Scientist: The target is the integrase zinc-binding domain-containing protein from Amphiamblys sp. WSBS2006.

Target sequence: MPFAWTASALKELIVFLKTGKHQPLRSKEQRKATVRRANSFRLQETALLYFWKKEKSWRRVYLEEEAADKKAHLEEIHRRGHAGHIATRKAAAEEIYPVRDSEIEEVISECRVCDHKGKR

Starting nanobody, numbered sequentially along the chain: QVQLQESGGGLVQAGGSLRLSCTYSGQIDEIYEIGWFRQAPGKERETVATIAWYSEITQYADAVKGRFTISRDNAKDTVYLEMNSLKPEDTAVYYCASASYPVRGLGYANWGQGTQVTVSS

In silico complex, binder last:
Amino acid sequence: MPFAWTASALKELIVFLKTGKHQPLRSKEQRKATVRRANSFRLQETALLYFWKKEKSWRRVYLEEEAADKKAHLEEIHRRGHAGHIATRKAAAEEIYPVRDSEIEEVISECRVCDHKGKR
Amino acid sequence: QVQLQESGGGLVQAGGSLRLSCTYSGQIDEIYEIGWFRQAPGKERETVATIAWYSEITQYADAVKGRFTISRDNAKDTVYLEMNSLKPEDTAVYYCASASYPVRGLGYANWGQGTQVTVSS
């Protein structure tokens, strides 16, 4: 993976996407790397989107401070059918990138419908 | 600086096809994307299609989806706009332009001089 999905890397990317400005003291090669990386992303208003080449579709990328919003999105996806882990993760991966197993497990474990059905 | 030169415009009958070329040169390392734009008489300039420089992700205006294709041939330093199923409303001056970061609309910094496309009924 040539790009690290750290909070600082994503914030630098967002500044570039909004303004065209590079961080101070970036070399010519670092600026080219930023442009190359940015080619797979878009900002739609404030939402960061990542292009998934395999399906030619955009995925929502959440920053760390957006964790509550990400959880709400995962909850909405799960609520569509109250599916188990595998099916919920599959549906989430079509809309969000990345999706972690722990995040899916948390959403399902907190679902009152699934709790009454004994799904674990 | 990035230099851009359009070619391939002309007169074509409705239903016909045309391929526009945009030859680029100069400081191409700073290009984020190249786009095709058009302006019909009395109308605002509008985005037709864009291609991201490194990823080659494409985007199209709704009015041209399925009919137009943007592509790039690095061996010829050229971006193409393949236009099929042309309609009289496609009549416009077509411009190629480059941007050093993603901009919405017409914020591109480097522009060609344009090439006329006229579609007769």

Colleague: All structures and binding effects here are computed rather than measured, so they may be mistaken.

Scientist: The first design combines D29E in the nanobody's CDR1 with Y54W in CDR2. How does it compare with the start?

Colleague: It ranks about level, so the start remains our reference. Binder D29 lies against target K32 and forms a salt bridge with it, whereas the longer E29 finds no stable partner. W54 does what tyrosine does, resting on target V35, R36 and N39 and hydrogen bonding to N39 through its backbone. The replacements could be individually neutral or could offset each other.

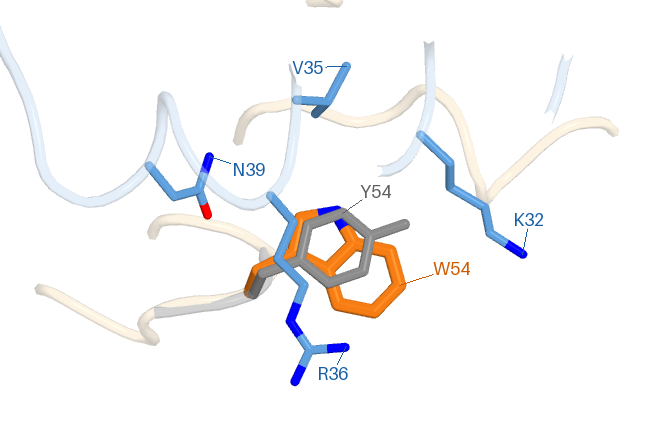
Y54W near target K32, V35, R36 and N39, with the old side chain gray, the new one orange and target residues blue. In every panel, a dashed line is a polar contact in that particular model; the text follows the consensus of the predictions, so the two can differ.

Scientist: What about I57W, further along CDR2?

Colleague: The modelled interface improves, and this becomes the reference. Isoleucine already touches F51 and W58 on the target's strands. Tryptophan keeps those contacts, reaches target R42 and hydrogen bonds to the backbone of target N39, although binder Y54 loses touch with V35. A broad ring probably covers this patch of aromatic and arginine side chains more fully.

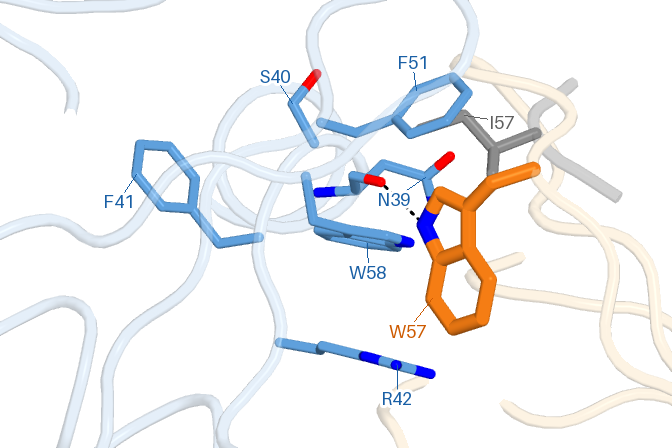
I57W with target N39, S40, F41, R42, F51 and W58.

Scientist: And S55R, in the same loop?

Colleague: That design ranks far lower, with no reliable binding pose predicted. Binder S55 nestles against target N39, hydrogen bonding through its own backbone and also to the backbone of N39. A long, charged arginine probably cannot fit where serine approaches so closely.

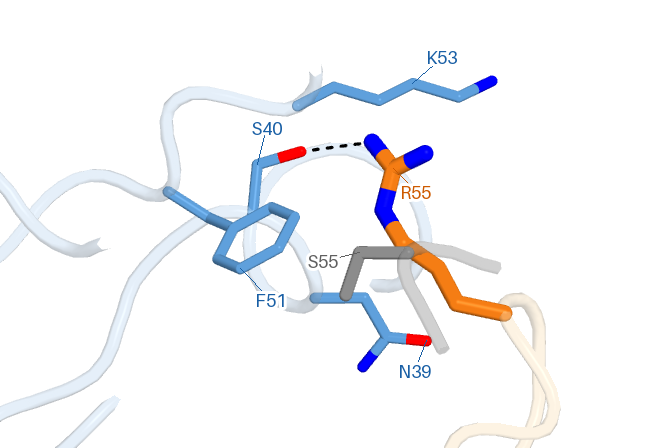
S55R with target N39, S40, F51 and K53.

Scientist: How does D29Q fare in CDR1?

Colleague: It ranks much lower, and the nanobody's placement becomes uncertain. Neutral glutamine cannot reproduce the salt bridge from D29 to target K32. The earlier design with glutamate held its rank without that bridge, so negative charge near this basic stretch may matter more than the particular pairing. That is tentative, since Y54W accompanied the glutamate.

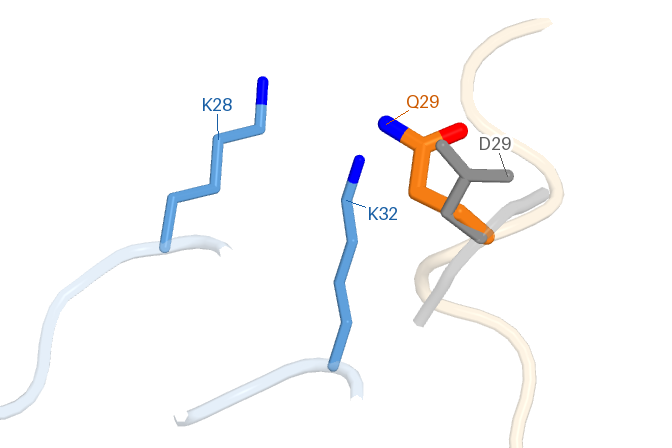
D29Q laid onto the earlier design's pose, with target K28 and K32.

Scientist: What happens with W53F and E56Y together in CDR2?

Colleague: The modelled interface improves greatly, and we carry both forward in a new reference. Binder F53 keeps the backbone hydrogen bond that W53 makes to target N39. E56 has no lasting target contact, and Y56 only grazes N39. Such small differences don't explain the gain, and neither replacement can take the credit alone.

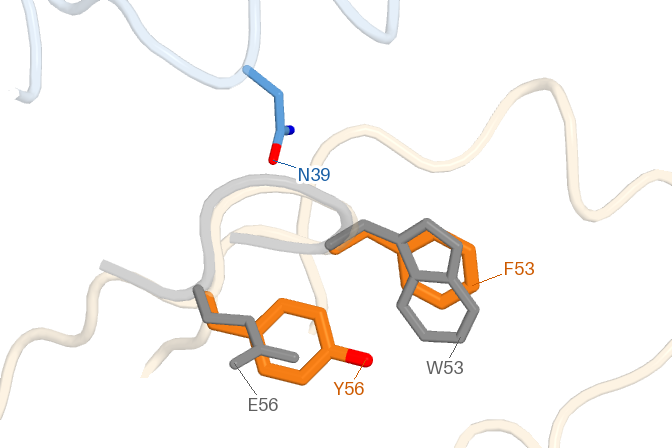
W53F and E56Y with target N39.

Scientist: On that reference, what does S55Y do?

Colleague: It ranks far lower and yields no trustworthy pose. Binder S55 here has its hydrogen bonds with target N39, along with a bond to target S40. Tyrosine also has a hydroxyl, but carries it at the end of a bulky ring. Taken with the arginine result, this suggests a tight space suited to a small polar side chain.

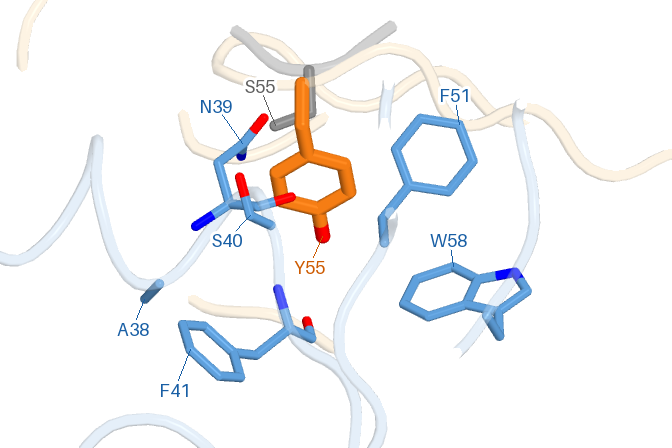
S55Y laid onto the earlier design's pose, with target A38, N39, S40, F41, F51 and W58.

Scientist: What is the effect of W57L?

Colleague: The modelled interface deteriorates sharply. Binder L57 still lies on target F51 and W58, but tryptophan's contact with R42 and its hydrogen bond to the N39 backbone disappear. Binder Y54 regains target V35, which evidently doesn't compensate. Hydrophobicity alone seems insufficient here, as leucine lacks the reach and flat face of the indole ring.

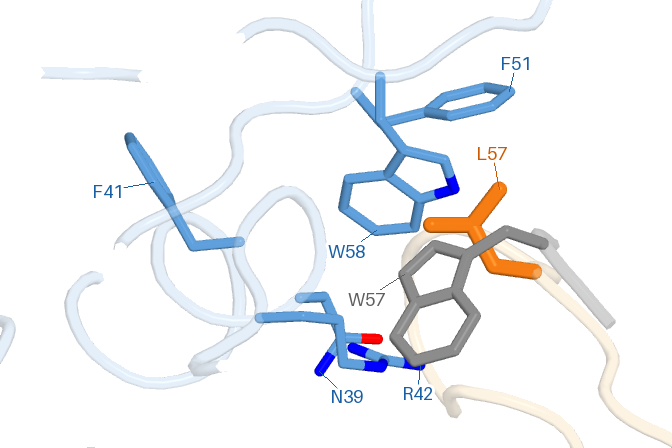
W57L with target N39, F41, R42, F51 and W58.

Scientist: And Y54G?

Colleague: This design falls far below the reference in rank, without a dependable pose. Binder Y54 rests on R36 and N39 of the target helix and hydrogen bonds to N39 through its backbone. Glycine could in principle keep that bond, but it removes the packing surface and makes the loop more flexible. Either effect could contribute.

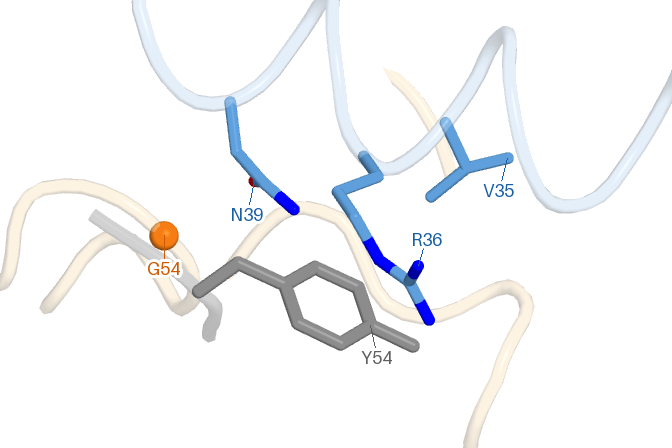
Y54G with target V35, R36 and N39.

Scientist: What about F53P next door?

Colleague: The modelled interface deteriorates severely. Binder F53 has a backbone hydrogen bond to target N39, while P53 merely brushes that residue. Proline has no backbone NH to donate and restricts the loop's shape. Tryptophan and phenylalanine both support the bond, so backbone geometry is a likely part of what this position supplies.

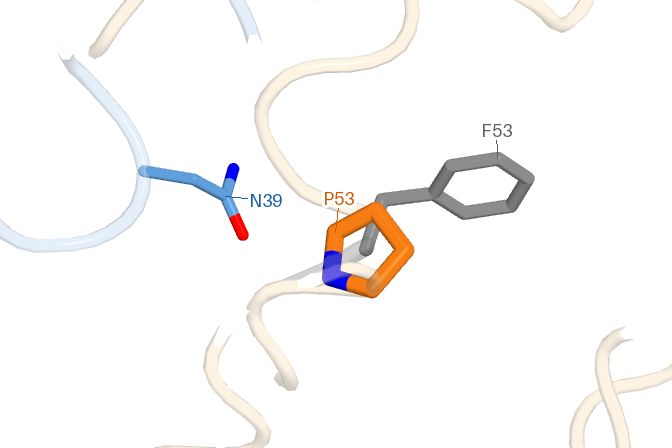
F53P with target N39.

Scientist: How does the pair Y54F and Y56E do?

Colleague: It ranks much lower. Binder F54 retains tyrosine's packing on target R36 and N39 and the backbone bond to N39, while E56 gives up only a glancing touch on N39. The contacts hardly account for the drop. Position 56 is also part of the earlier large gain, which hints that tyrosine is preferable to glutamate there. Neither design isolates it, though, and the missing hydroxyl at 54 could matter too.

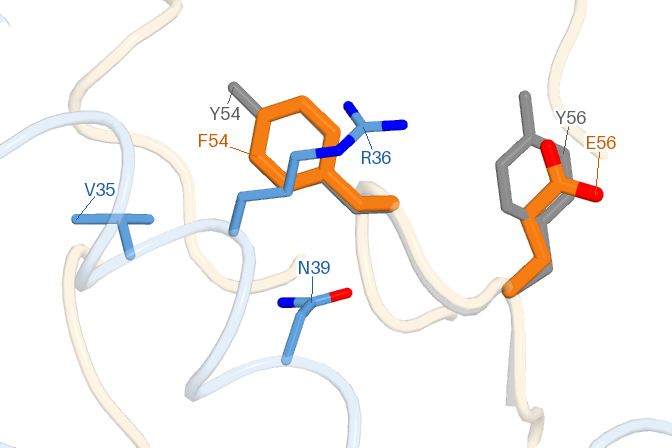
Y54F and Y56E with target V35, R36 and N39.

Scientist: What if W57I restores the starting residue, with F53 and Y56 in place?

Colleague: The design ranks lower, so W57 stays. Like leucine, isoleucine keeps target F51 and W58 but loses R42 and the hydrogen bond to the N39 backbone. Tryptophan is thus favored over isoleucine both with and without the neighboring replacements. The contacts don't show why leucine costs more.

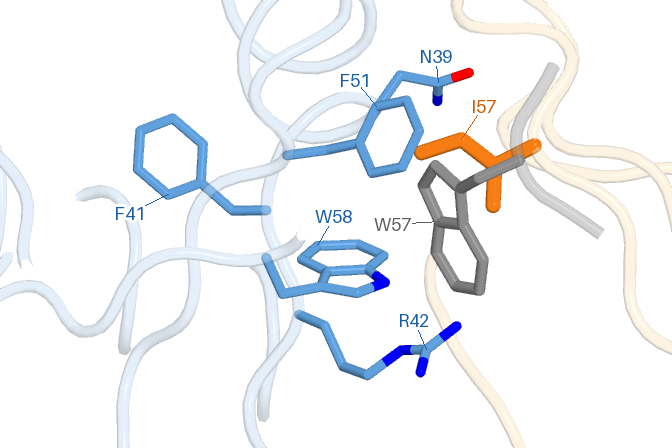
W57I with target N39, F41, R42, F51 and W58.

Scientist: Turning to CDR3, what does Y101V do?

Colleague: The modelled interface deteriorates. Binder Y101 spreads across target F16, K18, T19 and G20, where a helix runs into a loop, but valine reaches only G20. Other contacts shift as well. Binder Y32 gains target V35 while losing L17 and its hydrogen bond to the F41 backbone, and binder S55 and P102 pick up target S40 and F16, respectively. These adjustments apparently cannot make up for the ring's coverage.

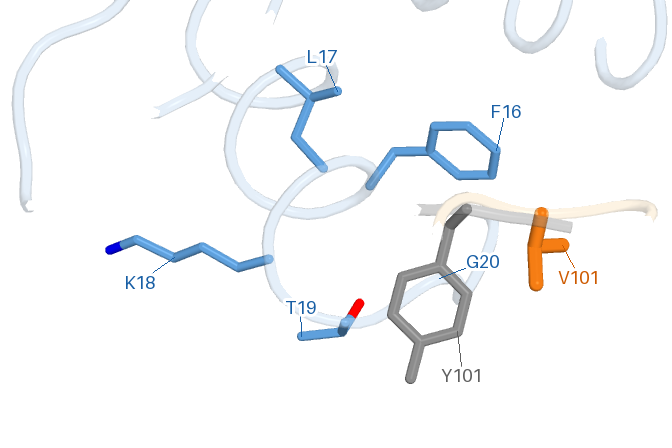
Y101V with target F16, L17, K18, T19 and G20.

Scientist: And A52R, back in CDR2?

Colleague: It ranks far lower, and no convincing pose emerges. Binder A52 makes only faint contact with target N39, but it directly precedes the residues that hydrogen bond there. Arginine may crowd that arrangement or introduce charge where it is poorly accommodated.

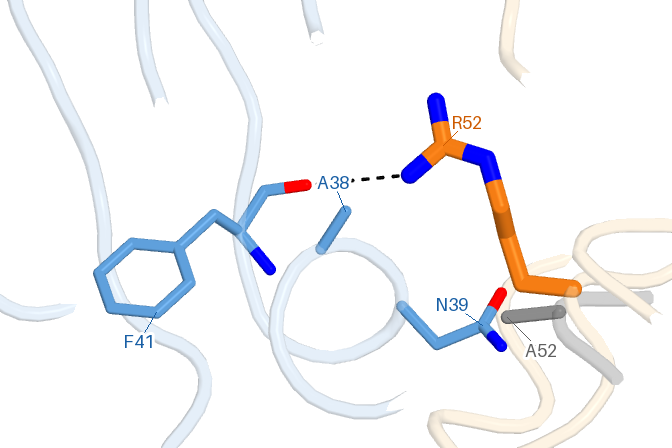
A52R with target A38, N39 and F41.

Scientist: What happens with Y101D?

Colleague: This ranks much lower, with no well-supported placement on the target. Aspartate replaces the ring that covers target F16 and K18 through G20 with a short, charged group, and having K18 nearby doesn't rescue it. Valine is less damaging, which suggests that charge on this partly hydrophobic patch adds a penalty beyond the lost size.

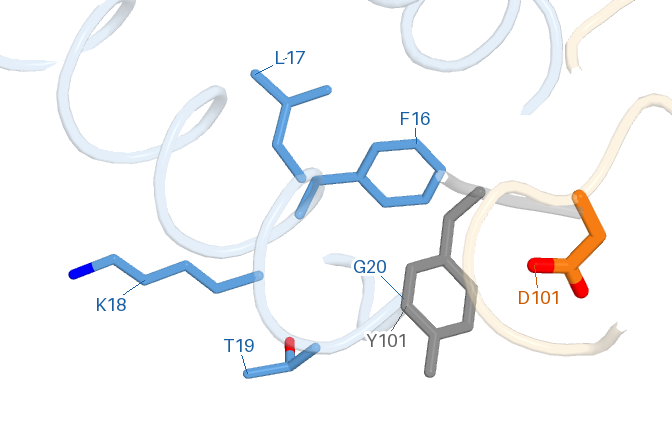
Y101D with target F16, L17, K18, T19 and G20.

Scientist: How about A52V?

Colleague: It too ranks far below the reference and lacks a credible pose. Valine is uncharged and only modestly larger than the alanine that skims target N39. Since both valine and arginine do so poorly, limited room is a better common explanation than charge. A residue with little target contact may still be important for the shape of its loop.

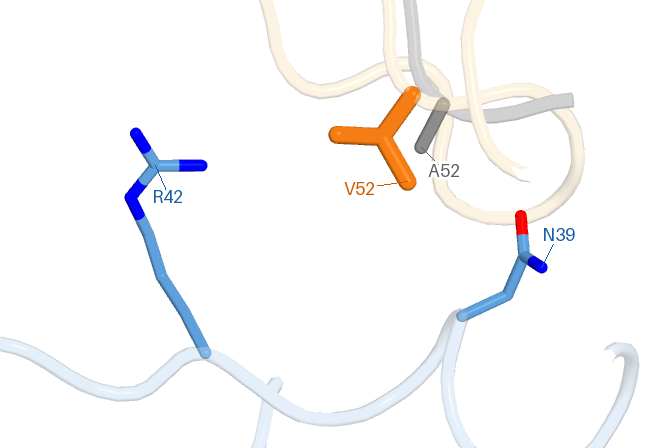
A52V with target N39 and R42.

Scientist: What does Y32F do in CDR1?

Colleague: The modelled interface improves, making this the reference. Binder Y32 sits against target L17, A38 and N39 and hydrogen bonds to the backbones of A38 and F41. Phenylalanine gives up those hydroxyl bonds, but keeps the packing and its own backbone bond to N39, and adds target F16 and R42.

Elsewhere, binder E33 gains a salt bridge to target R42 and binder S55 settles against S40, while W57 loses its bond to the N39 backbone. Removing the hydroxyl may let the ring seat better among hydrophobic residues, with a benefit that outweighs the lost hydrogen bonds.

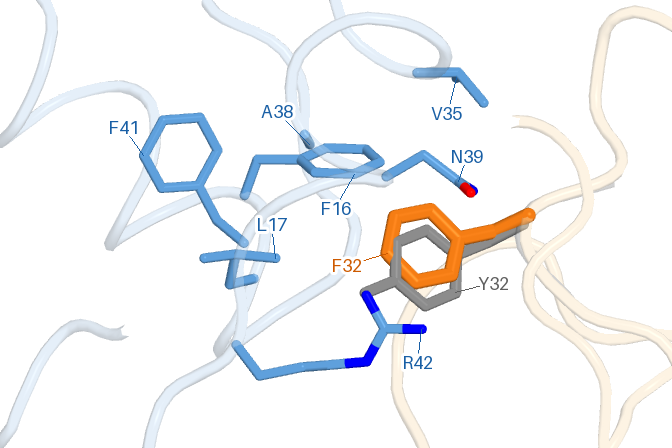
Y32F with target F16, L17, V35, A38, N39, F41 and R42.

Scientist: And E33P in CDR1 together with S100D in CDR3?

Colleague: The pair ranks far lower, leaving the pose unresolved. Proline removes the carboxylate that pairs binder E33 with target R42, and it constrains the backbone beside F32. Binder S100 lightly touches target F16, so aspartate could put charge beside a hydrophobic ring. Either replacement, or both, could be responsible.

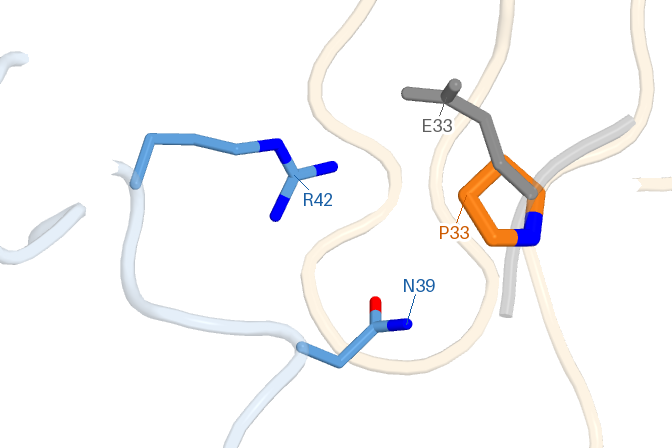
E33P laid onto the earlier design's pose, with target N39 and R42.

Scientist: Which design comes out best overall?

Colleague: The one carrying Y32F, W53F, E56Y and I57W. It ranks far higher than the start, and its interface is predicted with confidence.

Final sequence: QVQLQESGGGLVQAGGSLRLSCTYSGQIDEIFEIGWFRQAPGKERETVATIAFYSYWTQYADAVKGRFTISRDNAKDTVYLEMNSLKPEDTAVYYCASASYPVRGLGYANWGQGTQVTVSS

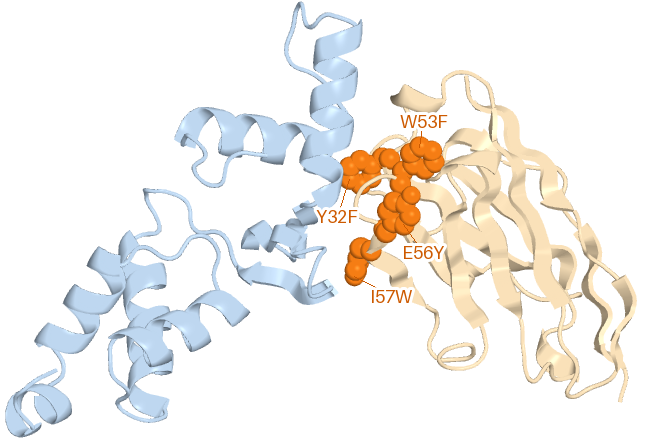
The whole final complex, with the target pale blue, the binder pale orange and side chains that differ from the start as orange spheres.

Scientist: So what does this target want from a binder?

Colleague: The predictions favor a close fit around target N39, with backbone hydrogen bonds from binder positions 32, 53, 54 and 55, and aromatic rings on the surrounding surfaces. That means phenylalanine at 32 against target F16, L17 and A38, a ring at 54 against R36, tryptophan at 57 across R42, F51 and W58, and tyrosine at 101 over F16 and K18 through G20. Binder P102 adds packing on target L17 and R42. F53 and Y56 are favored as a pair.

The modelled interface also uses acidic side chains, with binder D29 meeting target K32 and E33 meeting R42, although the contribution of E33 is not isolated. The predictions favor keeping binder A52 and S55 small. They argue against neutral glutamine at 29, proline at 53, glycine at 54, smaller aliphatic residues at 57, and valine or especially aspartate at 101.